# Side chain by side chain: a nanobody for a rotifer repeat protein

The target is a tetratricopeptide repeat protein from Rotaria sordida, or possibly one domain of it.

Target sequence: MMYFNLARLYYRQENWTTALQIFQKSLNMVFEQDQQHPQLAEICNCLGLTYAHRKDCLKAEHYHRLDVEGAEKILPYDHPDLQRYQYQLEITLLQLNRIGIQHS

Starting nanobody, numbered sequentially along the chain: QVQLQESGGGLVQAGGSLRLSCAASGSTLSFDEAGWYRQAPGKQREFVAISVGRLLDYAGSVKGRFTISRDNAKNTVYLQMNSLEPEDTAVYYCNVQIKGNDYWGQGTQVTVSA

Every structure and effect on binding described here comes from computation rather than experiment.

## The CDR loops against the target's helices

The binder's Glu33, in CDR1, hydrogen-bonds to the target's Gln24, Tyr51 and Tyr63 and forms a salt bridge with Lys59. Does changing glutamate 33 to glutamine improve, impair or maintain binding?

Result: Predicted binding is maintained, and the starting design remains the template, the best design so far. Gln33 loses the salt bridge but keeps all three hydrogen bonds, which suggests the charge adds little here.

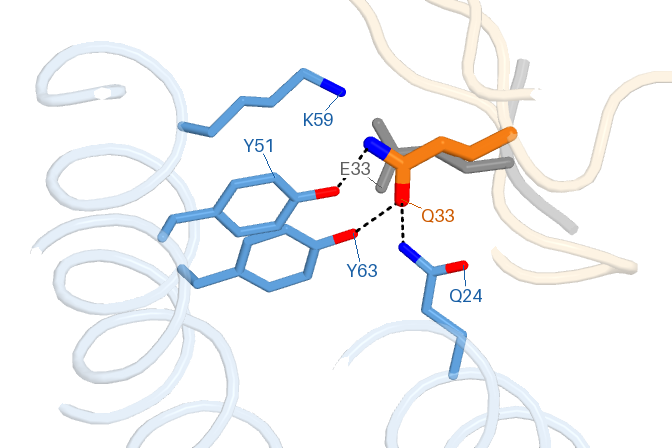
Glutamate 33 to glutamine, with the old side chain gray, the new one orange and the target's Gln24, Tyr51, Lys59 and Tyr63 blue. The close-ups each come from a single predicted structure, whose polar contacts are dashed; the text counts only contacts that most of the models share.

In CDR2, Val52 rests against the target's Leu27, while Lys99 in CDR3 only grazes Thr17 and Gln21. Does a variant combining valine 52 to lysine with lysine 99 to glycine outperform the template?

Result: No, it is predicted to do far worse, and no reliable binding pose emerges. A charge pressed against leucine is a plausible cause, but the two replacements cannot be judged separately.

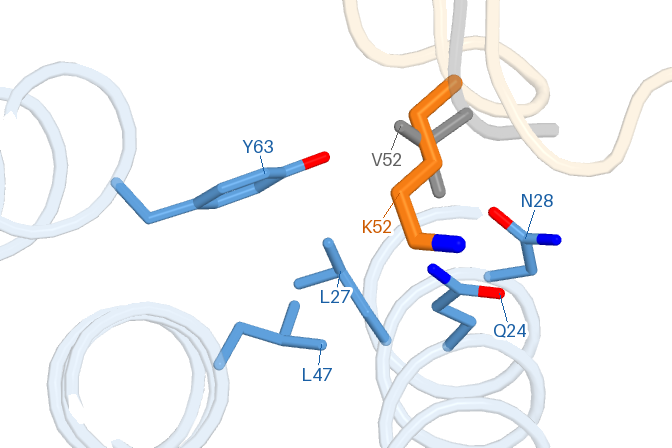
Valine 52 to lysine, with the target's Gln24, Leu27, Asn28, Leu47 and Tyr63.

Asp57 in CDR2 lies against the target's His62 and Leu66, close to the like charge of Glu69. Would aspartate 57 to leucine make a stronger or weaker candidate?

Result: Weaker, by prediction, with an uncertain pose. Removing a repulsion and offering Leu66 a nonpolar partner sounds helpful, so the contacts leave this loss unexplained.

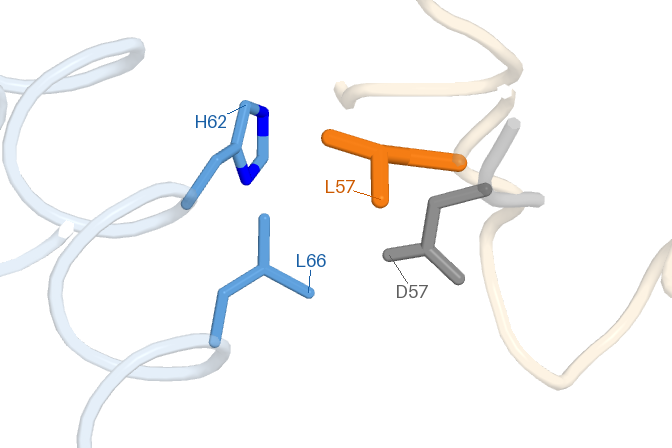
Aspartate 57 to leucine, beside the target's His62 and Leu66.

Asp102 in CDR3 forms salt bridges with the target's Arg54 and Lys59, although the acidic Asp56 is also near. How does aspartate 102 to tyrosine change affinity?

Result: It lowers the predicted affinity, and the model cannot place the binder with confidence. A bulky ring may fit poorly among these charged side chains.

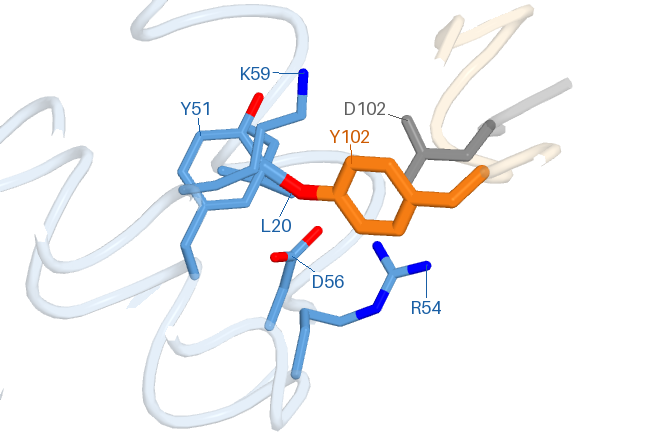
Aspartate 102 to tyrosine, with the target's Leu20, Tyr51, Arg54, Asp56 and Lys59.

## Around the target's Tyr51 and Lys59

The binder's own Arg54, in CDR2, lies on the target's Phe31 and Glu32, and Gln97 in CDR3 hydrogen-bonds to Gln24 and Tyr51. Do arginine 54 to lysine and glutamine 97 to glutamate together improve, impair or maintain binding?

Result: They improve predicted binding, and this variant becomes the template. Lys54 keeps the old packing and adds a backbone hydrogen bond to the target's Asn28. Glu97 trades its hydrogen bonds for packing on Tyr51 and salt bridges with the target's Arg54 and Lys59, while the binder's Ile50 gains contact with Tyr63. An acid plausibly suits that basic patch, though either replacement could be responsible.

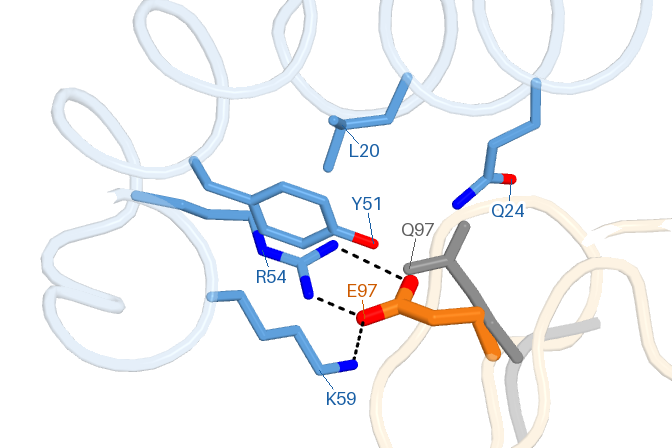
Glutamine 97 to glutamate, with the target's Leu20, Gln24, Tyr51, Arg54 and Lys59.

In this template, Glu33 retains its three hydrogen bonds and its salt bridge with the target's Lys59, and also leans on Tyr63. Does glutamate 33 to glutamine outperform the template in this setting?

Result: Yes, it is predicted to bind better, and it is carried forward. Gln33 keeps everything but the salt bridge. The binder's Glu97 gains hydrogen bonds to Gln24 and Tyr51 while losing its bridge to the target's Arg54. Two acids probably competed around Lys59, which would explain why a previously neutral replacement helps once Glu97 is present.

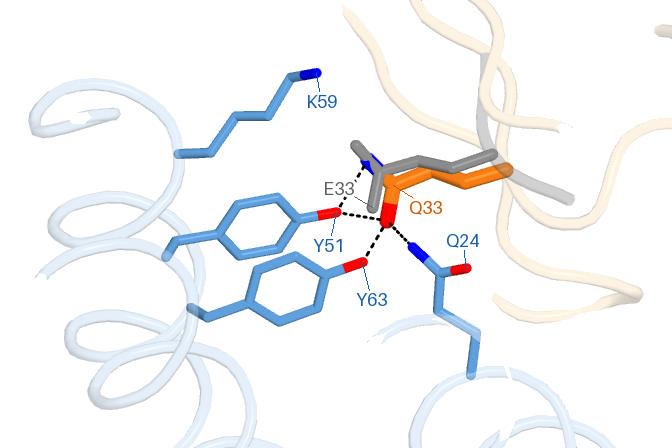
Glutamate 33 to glutamine, among the target's Gln24, Tyr51, Lys59 and Tyr63.

## CDR2 and the surface around Leu27

The binder's Leu55 nestles against the target's Leu27 and Phe31. Would leucine 55 to phenylalanine make a stronger or weaker candidate?

Result: Stronger, according to the model, so Phe55 joins the template. The ring keeps both contacts and reaches Leu66, probably covering the hydrophobic patch more fully. The binder's Asp57 now hydrogen-bonds to His62 instead of packing against it and is no longer close to Glu69. Framework residue Tyr37 also meets the target's Leu58.

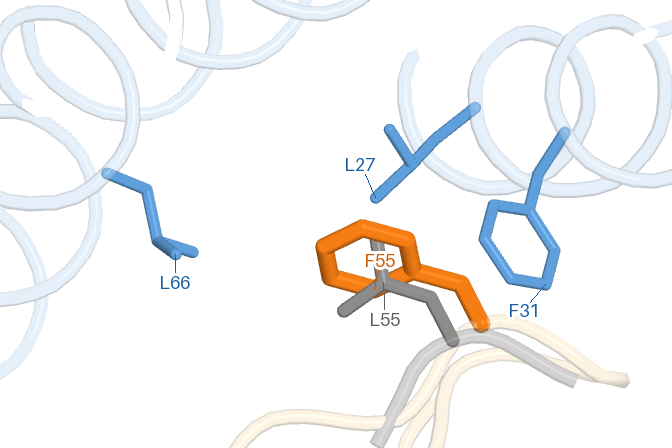
Leucine 55 to phenylalanine, with the target's Leu27, Phe31 and Leu66.

Phe55 now spans the target's Leu27, Phe31 and Leu66. How does phenylalanine 55 to asparagine change affinity?

Result: Predicted affinity falls sharply, and no dependable pose remains. A small polar amide is likely a poor cover for three nonpolar side chains.

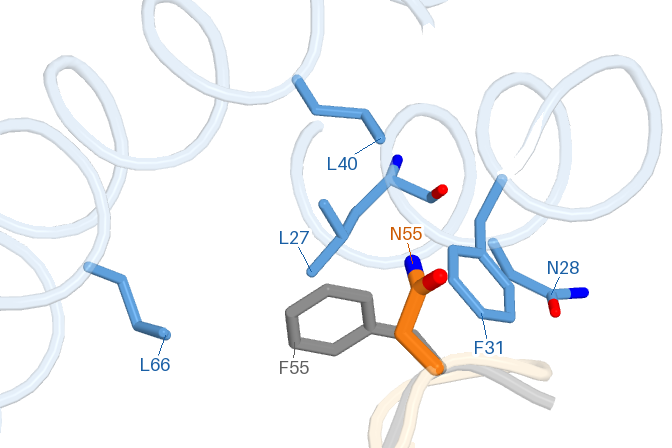
Phenylalanine 55 to asparagine, laid onto the earlier design's pose, with the target's Leu27, Asn28, Phe31, Leu40 and Leu66.

The binder's Val52 sits against the target's Gln24 and Leu27. Does valine 52 to isoleucine improve, impair or maintain binding?

Result: It is expected to impair binding. Ile52 still touches Gln24 but exchanges Leu27 for Tyr63. The site seems tight enough that one extra carbon disturbs the fit.

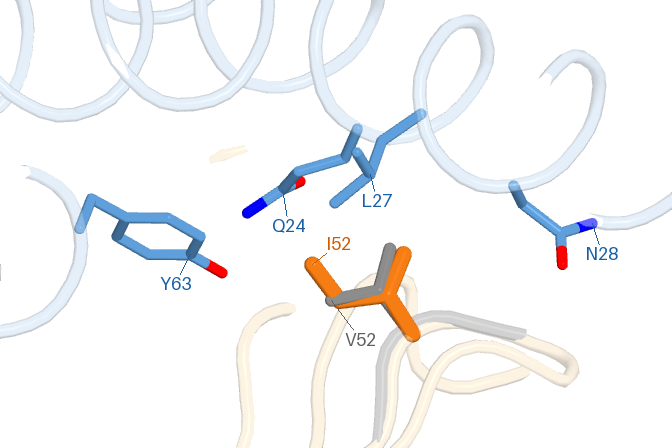
Valine 52 to isoleucine, with the target's Gln24, Leu27, Asn28 and Tyr63.

The binder's Asp57 hydrogen-bonds to the target's His62 and touches Leu66. Does aspartate 57 to tryptophan outperform the template?

Result: No, the predictions are on par, and Asp57 stays. Trp57 keeps Leu66 and gives up His62 for packing and a hydrogen bond with Glu69. Elsewhere, the binder's Lys63 comes near the target's like-charged Lys73, and Lys99 slips off Gln21. Gains and losses may cancel. Why tryptophan is tolerated when leucine was not in the earlier template is unclear.

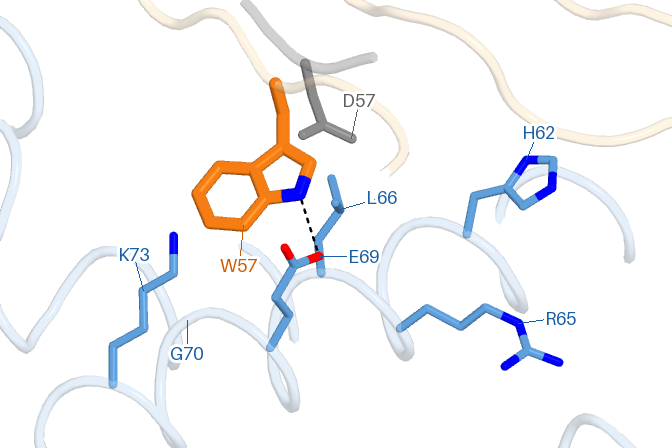
Aspartate 57 to tryptophan, with the target's His62, Arg65, Leu66, Glu69, Gly70 and Lys73.

Gly53 in CDR2 just brushes the target's Asn28. Would glycine 53 to threonine make a stronger or weaker candidate?

Result: Weaker, the model suggests. Thr53 settles against Asn28, but the binder's Lys54 loses Phe31 and Lys99 loses Gln21. The loop may need glycine's small size or backbone freedom to seat its neighbors.

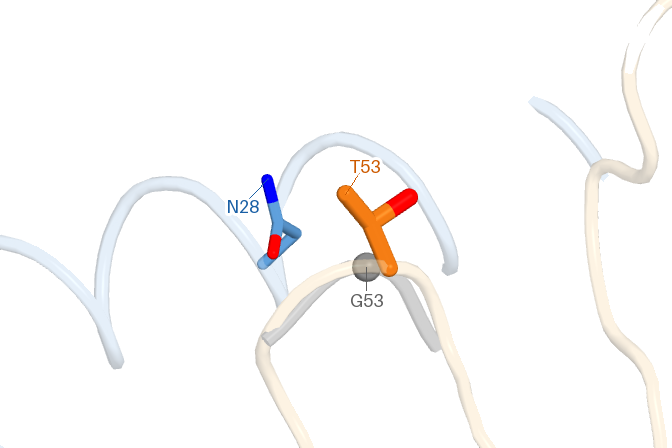
Glycine 53 to threonine, next to the target's Asn28.

## CDR3 and the rim of the interface

Asn101 in CDR3 has no lasting contact with the target. How does asparagine 101 to aspartate change affinity?

Result: Predicted affinity is about the same, and the template stands. Asp101 finds no partner either, so its charge probably matters little. The binder's Lys99 loses its contact with Gln21 at no evident cost.

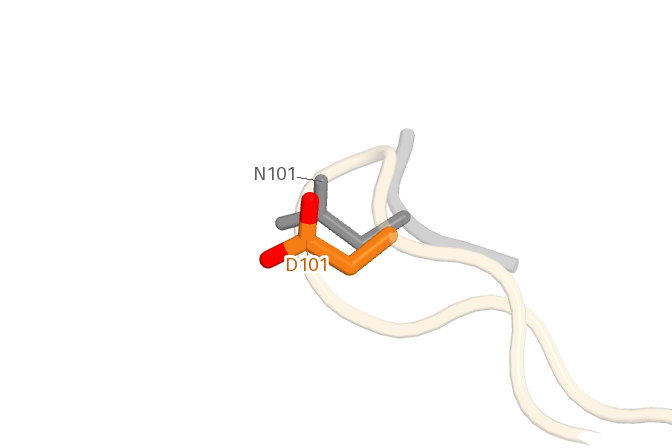
Asparagine 101 to aspartate, with no target residue close enough to be drawn.

The template's Lys99 lies along the target's Gln21. Does lysine 99 to serine improve, impair or maintain binding?

Result: It likely maintains binding, and Lys99 is kept. The shorter serine hardly reaches Gln21, which suggests this contact contributes little.

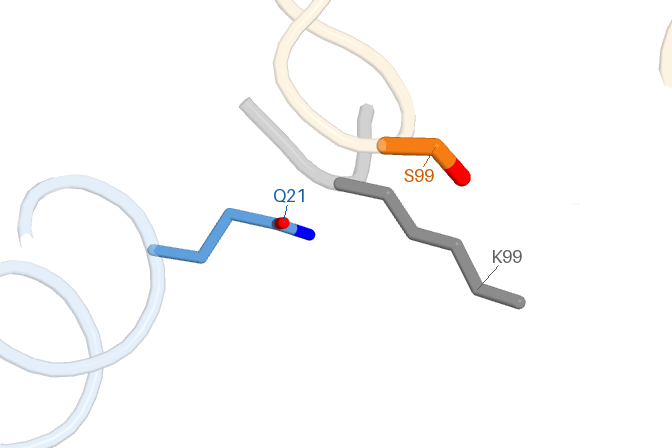
Lysine 99 to serine, near the target's Gln21.

The binder's Asp102 now has one salt bridge, to the target's Lys59, and remains near Asp56. Does aspartate 102 to serine outperform the template?

Result: No, predicted performance is similar, so Asp102 stays. Ser102 hydrogen-bonds to Lys59, and relief from the repulsion with Asp56 may offset the lost bridge. Together with the earlier tyrosine variant, this hints that compactness matters more than charge here.

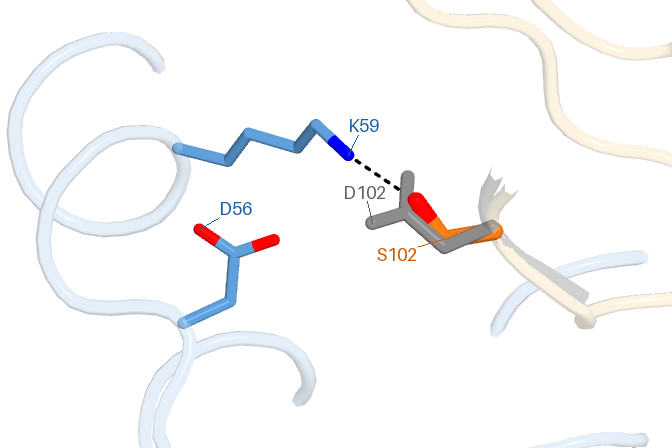
Aspartate 102 to serine, with the target's Asp56 and Lys59.

The binder's Lys54 lies on the target's Phe31 and Glu32 and bonds to Asn28 through its backbone, while Lys99 touches Gln21. Would lysine 54 to tyrosine plus lysine 99 to tyrosine make a stronger or weaker candidate?

Result: Much weaker, by prediction. Tyr54 preserves the same contacts, and Tyr99 only skims Thr17 and Gln21. These contacts do not account for so large a drop, and neither replacement can be singled out.

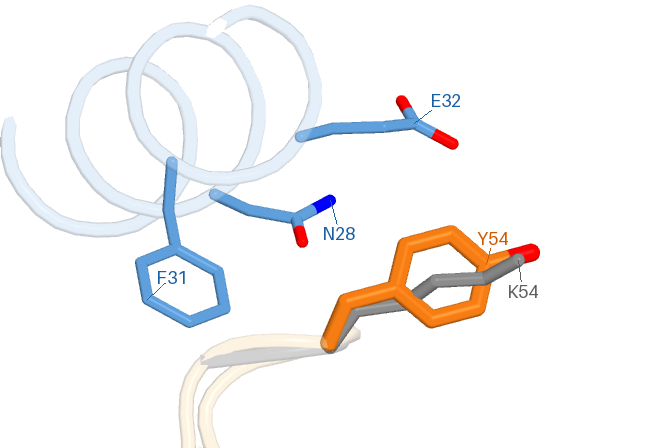
Lysine 54 to tyrosine, with the target's Asn28, Phe31 and Glu32.

Asp32 in CDR1 touches and hydrogen-bonds to the target's Gln21. How does aspartate 32 to asparagine change affinity?

Result: It probably leaves affinity unchanged, and the template keeps Asp32. Asn32 makes only glancing contact with Gln21 and Gln24, and the binder's Lys99 also lets go of Gln21. That target residue again appears to be a minor anchor.

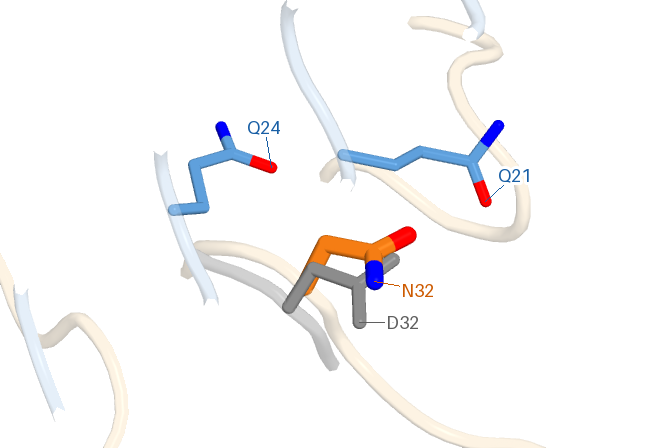
Aspartate 32 to asparagine, near the target's Gln21 and Gln24.

## What this target wants from a binder

The best design overall carries Gln33, Lys54, Phe55 and Glu97. It is predicted to bind far better than the starting nanobody, with a confidently modelled interface.

Final sequence: QVQLQESGGGLVQAGGSLRLSCAASGSTLSFDQAGWYRQAPGKQREFVAISVGKFLDYAGSVKGRFTISRDNAKNTVYLQMNSLEPEDTAVYYCNVEIKGNDYWGQGTQVTVSA

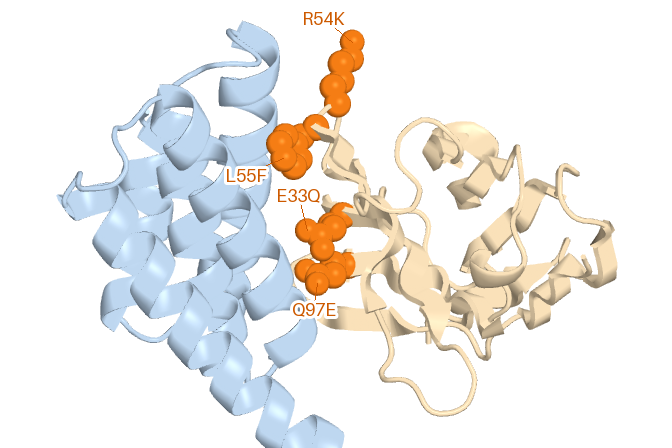
The final complex, with the target pale blue, the binder pale orange and the side chains that differ from the start as orange spheres.

The predictions favor a large hydrophobic side chain at binder position 55, where phenylalanine covers the target's Leu27, Phe31 and Leu66. Nearby, they favor valine at 52 and glycine at 53. Lys54 lies across Phe31 and Glu32, although its benefit was never separated from that of Glu97.

Around the target's Gln24, Tyr51, Lys59 and Tyr63, they favor an acid at binder position 97 paired with a neutral amide at 33. The binder's Asn95 and Asp102 also engage Lys59, while Tyr37, Arg45, Phe47 and Ile50 cover the target's Leu58, His62 and Tyr63.

There is more freedom at the rim, where binder positions 32, 99, 101 and 102 each accept another small polar residue, and 57 accepts tryptophan. The predictions argue against a small polar residue at 55, extra bulk at 52, 53 or 102, leucine at 57, and a second acid at 33 once Glu97 is in place.